Side-chain swaps in a minibinder against a cupin protein

The target is a cupin type-1 domain-containing protein from Aurantimonadaceae.

Target sequence: MEVETHLFPARDDIPNSSLPLLVLCEAVGAEDATASAMTERFLDHGWQGCWTYTVFDYWHYHADGHEVLGCVGGEAEIGFGGPGGITARMRPGDVVVIPAGVGHRRLSEPPDFAVVGAYPPGQSGTILRAGDRDSADAQKQIAALALPPRDPVTGAQPGCLAAWHG

Starting binder sequence: RKYRPYELFSKNPHFKAAAEDLKRKYPDIEELQYLLSEENEEYYSLEEIRSILKKAGIKGADLLVNALKSLVQ

Modelled complex:
């Protein structure tokens, strides 16, 4: 499995991050890409606060946590980095690790698209849109977040997170 | 088992945002607005919530209720 990395500078009112988005295509086999199996995988690797739902169809980011998403149903086109960033299609078994601050949204309208989301210890995914917070306060909160110690897919230290430990 | 919807959806930020998104997308459906409002102190089963969401024509009602079921197990 190869890890794609993408860096997004701050743009408009989306802070983005100096840490890269990590895209892990086919991180798990489709037969293991169920909501329960993906949830257990992330929990076993020290991530927490799991949920299963869709990605919202508006640009949003989190200042209080780094986020992992694993696709467990359907497929959808997802935008990253705000307007002018990249688009990636997520299918069951694909995983993305989203640094706090990186904008994301669903771009397509599939009826059955589902992801499992999770956060590092003590972090969460409060939904922020452009302009919801003082930019300087958001950037300070983002900069203070601890890096997750373990790869959410493999549990390795650092595994795919090597790109975050410069 | 029955839940106060505001409390149920507030159990984590993602479901709180989902409730806000539904209220924004369907502003004229009074039953939905009341269901998800902070003023609603009534308790509902997950199947009652599913029925209200489906009657409102909400796409993804099954996904949402199944996700809430996993949250409370």
């Amino acid at each position: 499995m190869e890890v794609e990395t993408h860096l997004f500078p701050a743009r408009d009112d989306i802070p983005n991050s100096s840490l890269p988005l990590l895209v892990l295509c086919e991180a798990v086999g489709a037969e293991d890409a169920t909501a329960s199996a993906m949830t257990e995988r992330f929990l076993d690797h020290g991530w927490q606060g799991c949920w299963t739902y869709t990605v919202f169809d508006y640009w949003h980011y989190h200042a209080d946590g780094h986020e992992v998403l694993g696709c467990v149903g359907g497929e959808a086109e997802i935008g990253f980095g705000g307007p002018g960033g990249i688009t990636a299609r997520m299918r069951p078994g694909d995983v993305v690790v989203i640094p706090a601050g990186v904008g994301h949204r669903r771009l397509s309208e599939p009826p059955d698209f589902a992801v499992v989301g999770a956060y590092p210890p003590g972090q969460s995914g409060t939904i922020l849109r452009a302009g919801d917070r003082d930019s300087a306060d958001a950037q300070k909160q983002i900069a203070a977040l601890a890096l997750p110690p373990r790869d959410p897919v493999t549990g390795a230290q650092p595994g795919c997170l090597a790109a975050w430990h410069g | 088992r029955k839940y106060r919807p505001y409390e149920l959806f507030s159990k984590n930020p993602h479901f709180k945002a989902a409730a806000e998104d539904l209220k924004r997308k369907y502003p004229d459906i009074e039953e939905l607005q009341y269901l998800l409002s902070e003023e609603n102190e009534e308790y509902y089963s997950l199947e009652e919530i599913r029925s209200i969401l489906k009657k409102a024509g909400i796409k993804g009602a099954d996904l949402l209720v199944n996700a809430l079921k996993s949250l409370v197990q």

All structures and effects on binding described here are computed predictions, not measurements.

1. After A18S and A67V, the binder is predicted to bind far more loosely than the starting design, which remains the parent. Binder A18 in helix 2 rests against target Y53 and F56, while binder A67 in helix 5 only grazes target T52. The variant cannot be placed reliably on the target. A polar hydroxyl may suit the aromatic patch poorly, or valine may crowd its edge.

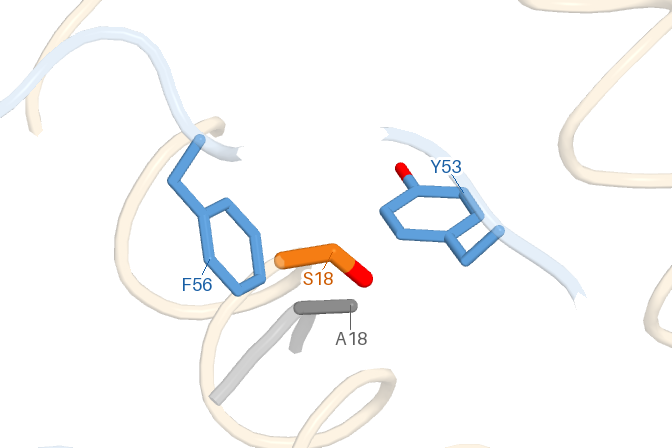
Binder swap A18S beside target Y53 and F56, with the old side chain gray, the new one orange and target residues blue. In every panel, a dashed line is a polar contact in that particular model; some don't hold up in repeat predictions, and the text doesn't count them.

2. Predicted binding strength for the H14N and A17R variant is far lower than for the parent. In the parent, binder H14 lies against target W51, and binder A17 meets target F56 and I127. No trustworthy bound arrangement emerges after the swaps. A long, charged arginine plausibly fits badly where a methyl group sat, though losing the histidine ring may also matter.

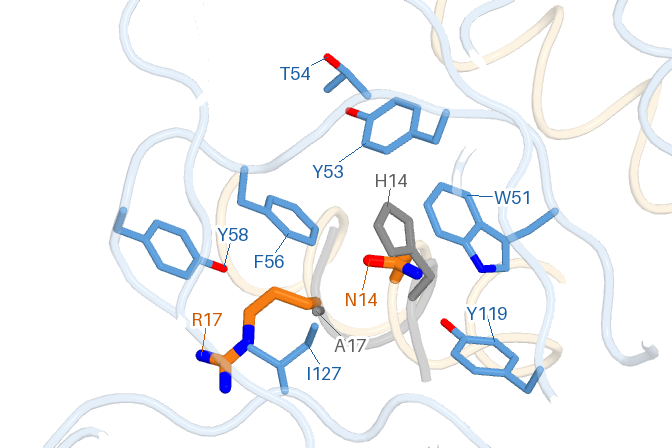
Binder swaps H14N and A17R, with target residues including W51, F56 and I127.

3. Consider P13A with L64Y, a pair expected to leave binding about the same. Alanine gives up the proline's contact with target G125 and T126. Tyrosine keeps the leucine's contact with target Y53, and binder L63 picks up target T54. Either these changes matter little or they offset each other, and neither swap is kept.

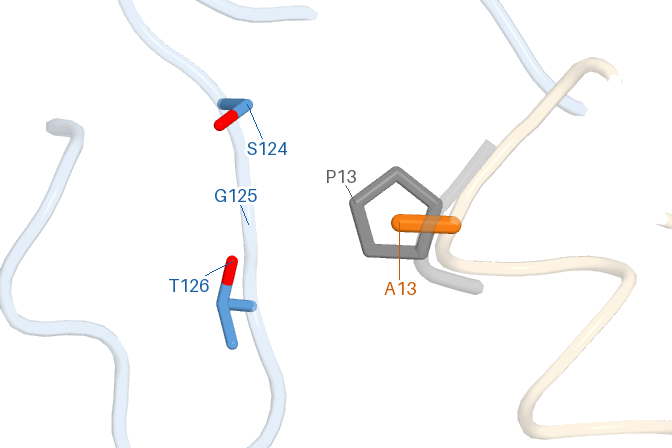
Binder swap P13A near target S124, G125 and T126.

4. It seems from the prediction that the I29S and I58V variant binds the target more strongly than the parent. Both positions lie in binder loops, and neither has a lasting contact with the target before or after, so contacts do not explain the gain. Smaller side chains might let the helices settle differently. Both swaps are carried into the new parent.

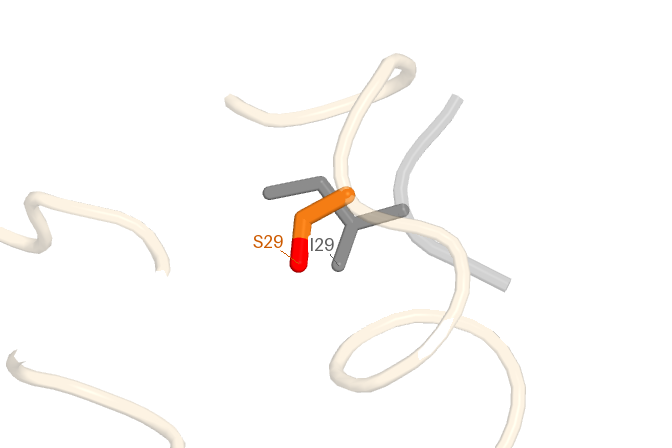
Binder swap I29S, with no target residue near enough to be drawn.

5. After H14F and D21L, the binder is expected to bind much more loosely. The parent's H14 touches target W51 and F56, and its D21 sits near the similarly negative target D57. Removing that repulsion looks helpful on paper, yet the variant finds no dependable position on the target. Making both polar positions hydrophobic may disturb the fit, but either swap could be responsible.

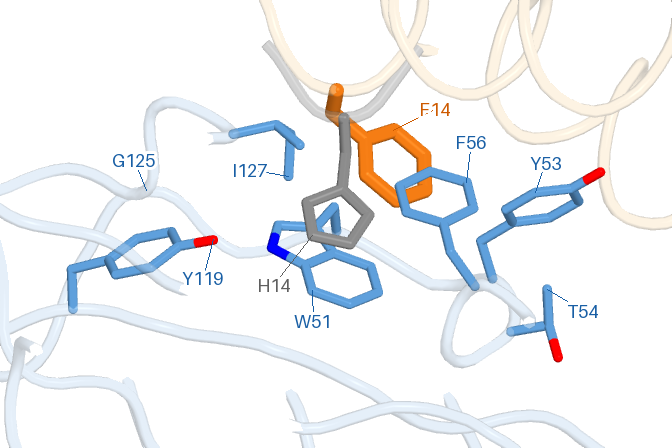
Binder swap H14F, with target residues including W51, Y53 and F56.

6. Modelled binding strength for the H14R and L63Y variant falls far below the parent's. Arginine keeps target W51 and F56, reaches target I127 and hydrogen-bonds to target Y119. Tyrosine trades target Y53 for T52 and A114. The binder shifts: its A67 gains target T52, but its P13 loses target T126 and its A18 loses target F56. The larger side chains seem to make their new contacts at the expense of the overall fit.

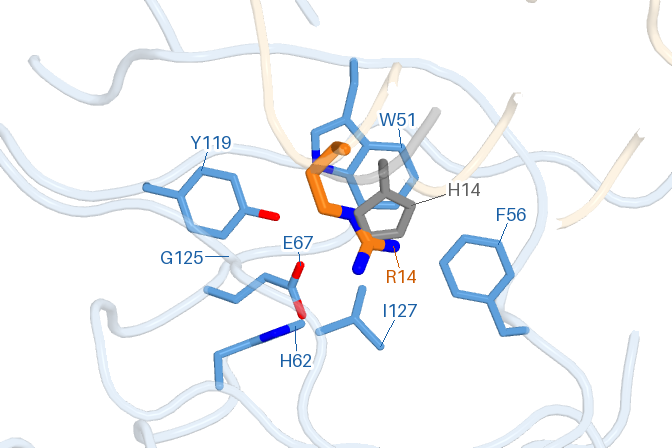
Binder swap H14R, with target residues including W51, F56, Y119 and I127.

7. Consider L63V with L64V, which together leave predicted binding roughly unchanged. Both helix 5 valines still reach target Y53, as the leucines do, and binder V63 also touches target D112. Shorter hydrophobic side chains appear sufficient to cover this side of the ring. With no clear gain, the parent keeps its leucines.

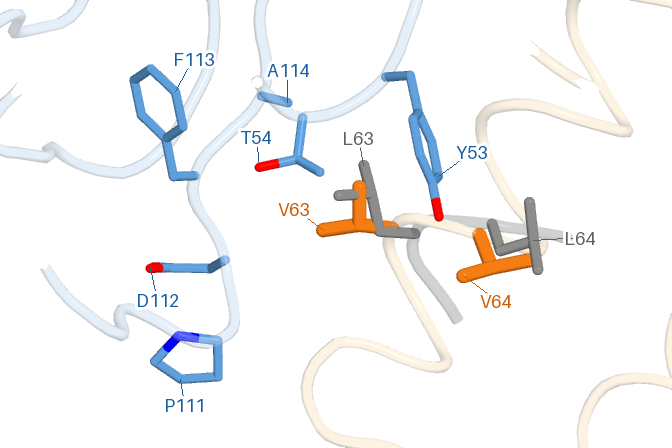
Binder swaps L63V and L64V, with target residues including Y53 and D112.

8. The A17G and G60E variant appears, as modelled, to bind more strongly than the parent. Where binder A17 presses on target F56 and I127, glycine only brushes them and target Y58. In a binder loop, E60 lightly touches target Y53, whereas G60 has no regular partner. Binder P13 loses target T126. Removing the methyl group may let helix 2 sit closer, although the glutamate could contribute too. Both swaps pass into the new parent.

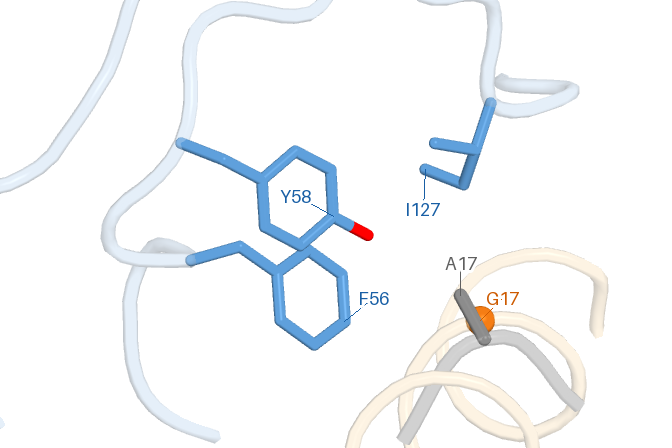
Binder swap A17G beside target F56, Y58 and I127.

9. After R24Q and L64I, computed binding is much weaker. Glutamine removes a positive charge near target R129 but makes no lasting contact, and isoleucine stays on target Y53. Elsewhere, binder P13 regains target T126, binder H14 loses the parent's hydrogen bond to the backbone of target T54, and binder F15 leaves target W51 and Y53. Any benefit from relieving repulsion may be outweighed by a poorer seating of helix 2.

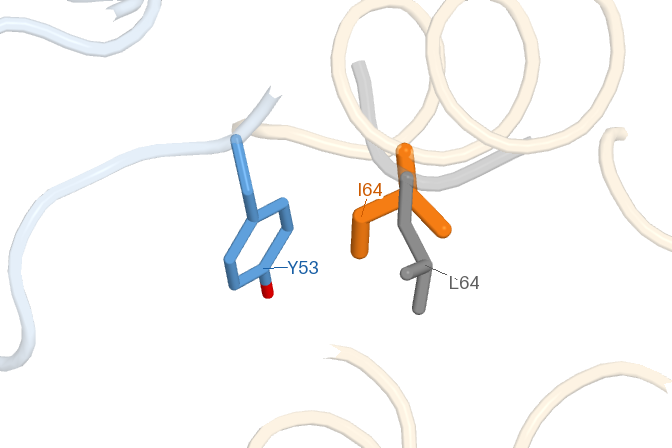
Binder swap L64I beside target Y53.

10. Binding strength for the F15V and A18P variant is predicted to be far lower than for the parent. Binder F15 normally lies against target W51 and Y53, and binder A18 against target Y53 and F56, but the variant yields no convincing complex. Proline lacks the backbone NH that helical hydrogen bonding needs and may distort helix 2, while valine may be too short to replace the ring.

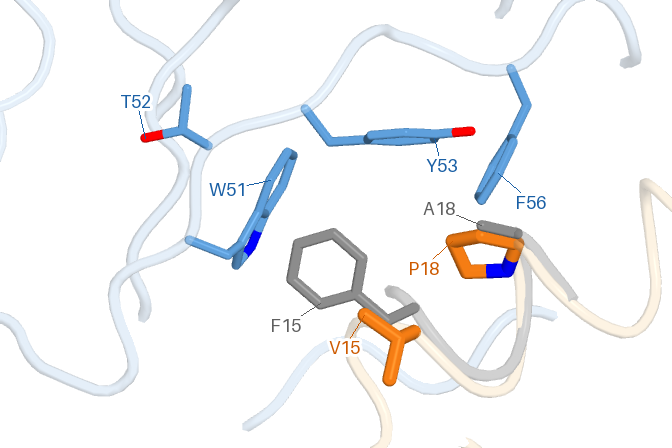
Binder swaps A18P and F15V near target W51, T52, Y53 and F56.

11. Consider H14V alone, which is computed to leave binding about level and is not kept. Valine retains target W51 and Y53 but loses target F56 and the hydrogen bond to target T54. Binder F15 also loses target W51, while binder P13 and L63 gain target T126 and T54, respectively. The hydrogen bond therefore seems dispensable, at least when a compact side chain holds this spot and other contacts adjust.

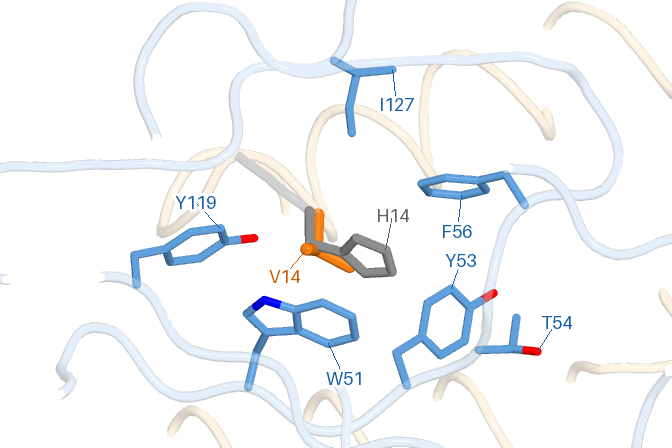
Binder swap H14V, with target residues including W51, Y53, T54 and F56.

12. It seems from the prediction that the F15L and A18V variant binds less strongly than the parent. Valine preserves the alanine's contacts with target Y53 and F56, but leucine holds neither target W51 nor Y53. Binder H14 loses target F56 and its hydrogen bond, although binder P13 gains target T126 and binder L63 gains target A114. The disengaged position 15, extra bulk at position 18, or both may account for the decline.

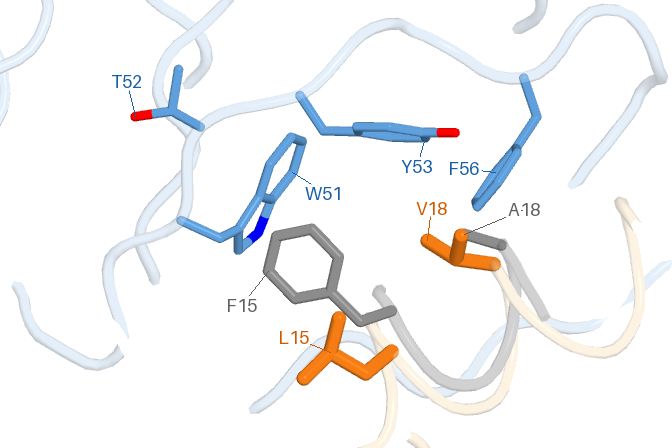
Binder swaps A18V and F15L near target W51, T52, Y53 and F56.

13. After N12L and L64Y, the binder is predicted to bind far more loosely. In the parent, loop residue N12 touches target W51 and L64 touches target Y53. The variant's placement is too uncertain to read contacts from. Because L64Y is tolerated in trial 3, suspicion falls on losing the asparagine, a residue often suited to turns. That earlier trial has a different parent and partner swap, however.

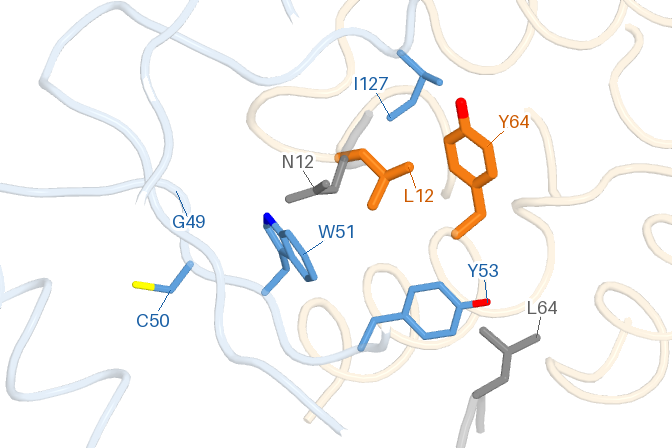
Binder swaps N12L and L64Y, with target residues including C50, W51 and Y53.

14. Computed binding strength for the F15L and G17A variant is much lower than for the parent. Leucine keeps target Y53 but not W51, and the restored alanine again presses on target F56 and I127. Binder H14 gains target I127 while losing target Y53 and the bond to T54. Binder D21 leaves target Y58, and binder L63 gains target T54. This fits a methyl group nudging helix 2 out of place, though leucine may share the blame.

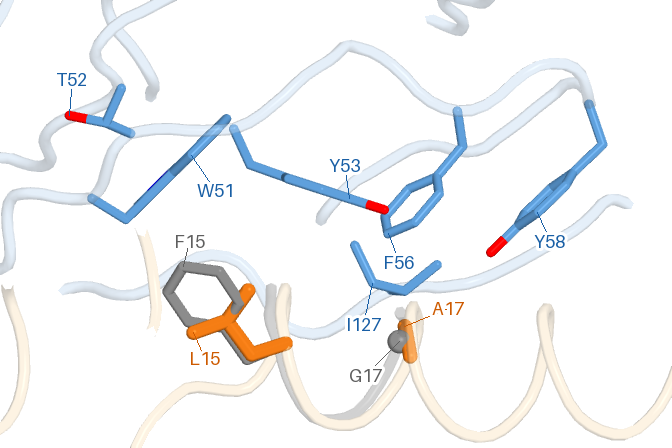
Binder swaps G17A and F15L, with target residues including W51, Y53, F56 and I127.

15. Consider F15V with L63F, a pair expected to worsen binding greatly. Binder F15 and L63 approach target Y53 from different helices, and with both changed, no reliable complex is modelled. A larger ring on helix 5 apparently cannot compensate for a shorter side chain on helix 2, and may itself crowd the site. Trial 10 shares both F15V and this outcome, but neither trial isolates it.

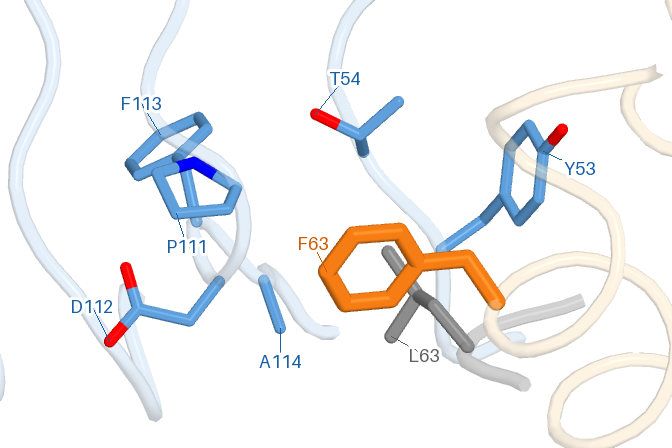
Binder swap L63F, with target residues including Y53, T54 and A114.

16. The N12L and G17I variant appears, as modelled, to bind far less strongly than the parent. Leucine only skims target C50 and W51, where asparagine rests against W51. Isoleucine makes fuller contact with target F56 and I127 than glycine does, and binder L63 gains target T54. However, binder H14 loses target Y53 and its hydrogen bond, and binder F15 loses target W51. The resemblance to trial 14 suggests that bulk at position 17 displaces its neighbors, though N12L may also contribute.

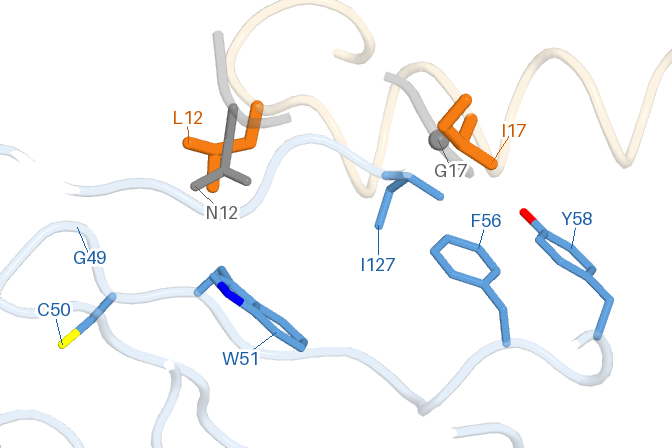
Binder swaps G17I and N12L, with target residues including C50, W51, F56 and I127.

17. After F15M, the binder is predicted to bind tighter, and the swap is kept. Methionine holds on to target Y53 and gives up target W51. As the only swap, it earns the credit, although a lost contact does not explain a gain. Its flexible, unbranched side chain may fit against the tyrosine more comfortably than rigid phenylalanine or branched leucine and valine.

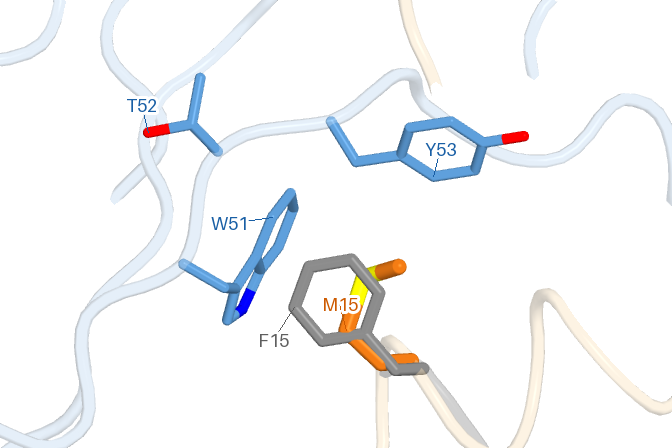
Binder swap F15M beside target W51, T52 and Y53.

The best design comes from trial 17 and carries F15M, A17G, I29S, I58V and G60E. It is predicted to bind far more strongly than the starting design, and its interface is modelled with confidence.

Final binder sequence: RKYRPYELFSKNPHMKGAAEDLKRKYPDSEELQYLLSEENEEYYSLEEIRSILKKAGVKEADLLVNALKSLVQ

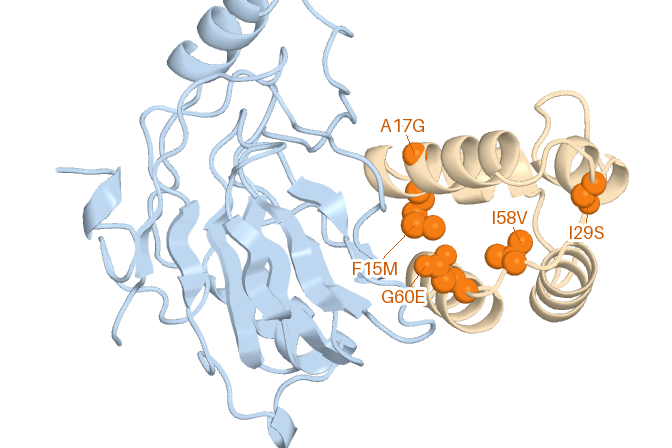
The whole final complex, with the target pale blue, the binder pale orange and side chains that differ from the start as orange spheres.

The predictions favor a binder that fits closely over the target's aromatic W51, Y53 and F56. Target Y53 is the hub, met by binder H14, M15 and A18 from helix 2 and L63, L64 and A67 from helix 5. Binder H14 also touches target W51 and F56 and hydrogen-bonds to the backbone of target T54. Around this core, binder P13 meets target G125, binder D21 lies against target F56 and Y58, and binder K25 forms a salt bridge with target D57.

On the binder, the favored side chains are methionine at 15, glycine at 17, alanine at 18, histidine or valine at 14, and leucine or valine at 63 and 64. In its loops, the predictions support keeping N12 along with S29, V58 and E60. They disfavor variants with added bulk at 17, serine, valine or proline at 18, branched side chains at 15, asparagine, phenylalanine or arginine at 14, or an aromatic ring at 63. Variants that remove the like charges at binder D21 or R24 also fare poorly. Only H14V and F15M are tested alone, so the other preferences are inferences from paired swaps. Overall, the predictions seem to reward a well-seated helix 2 more than extra contacts from larger side chains.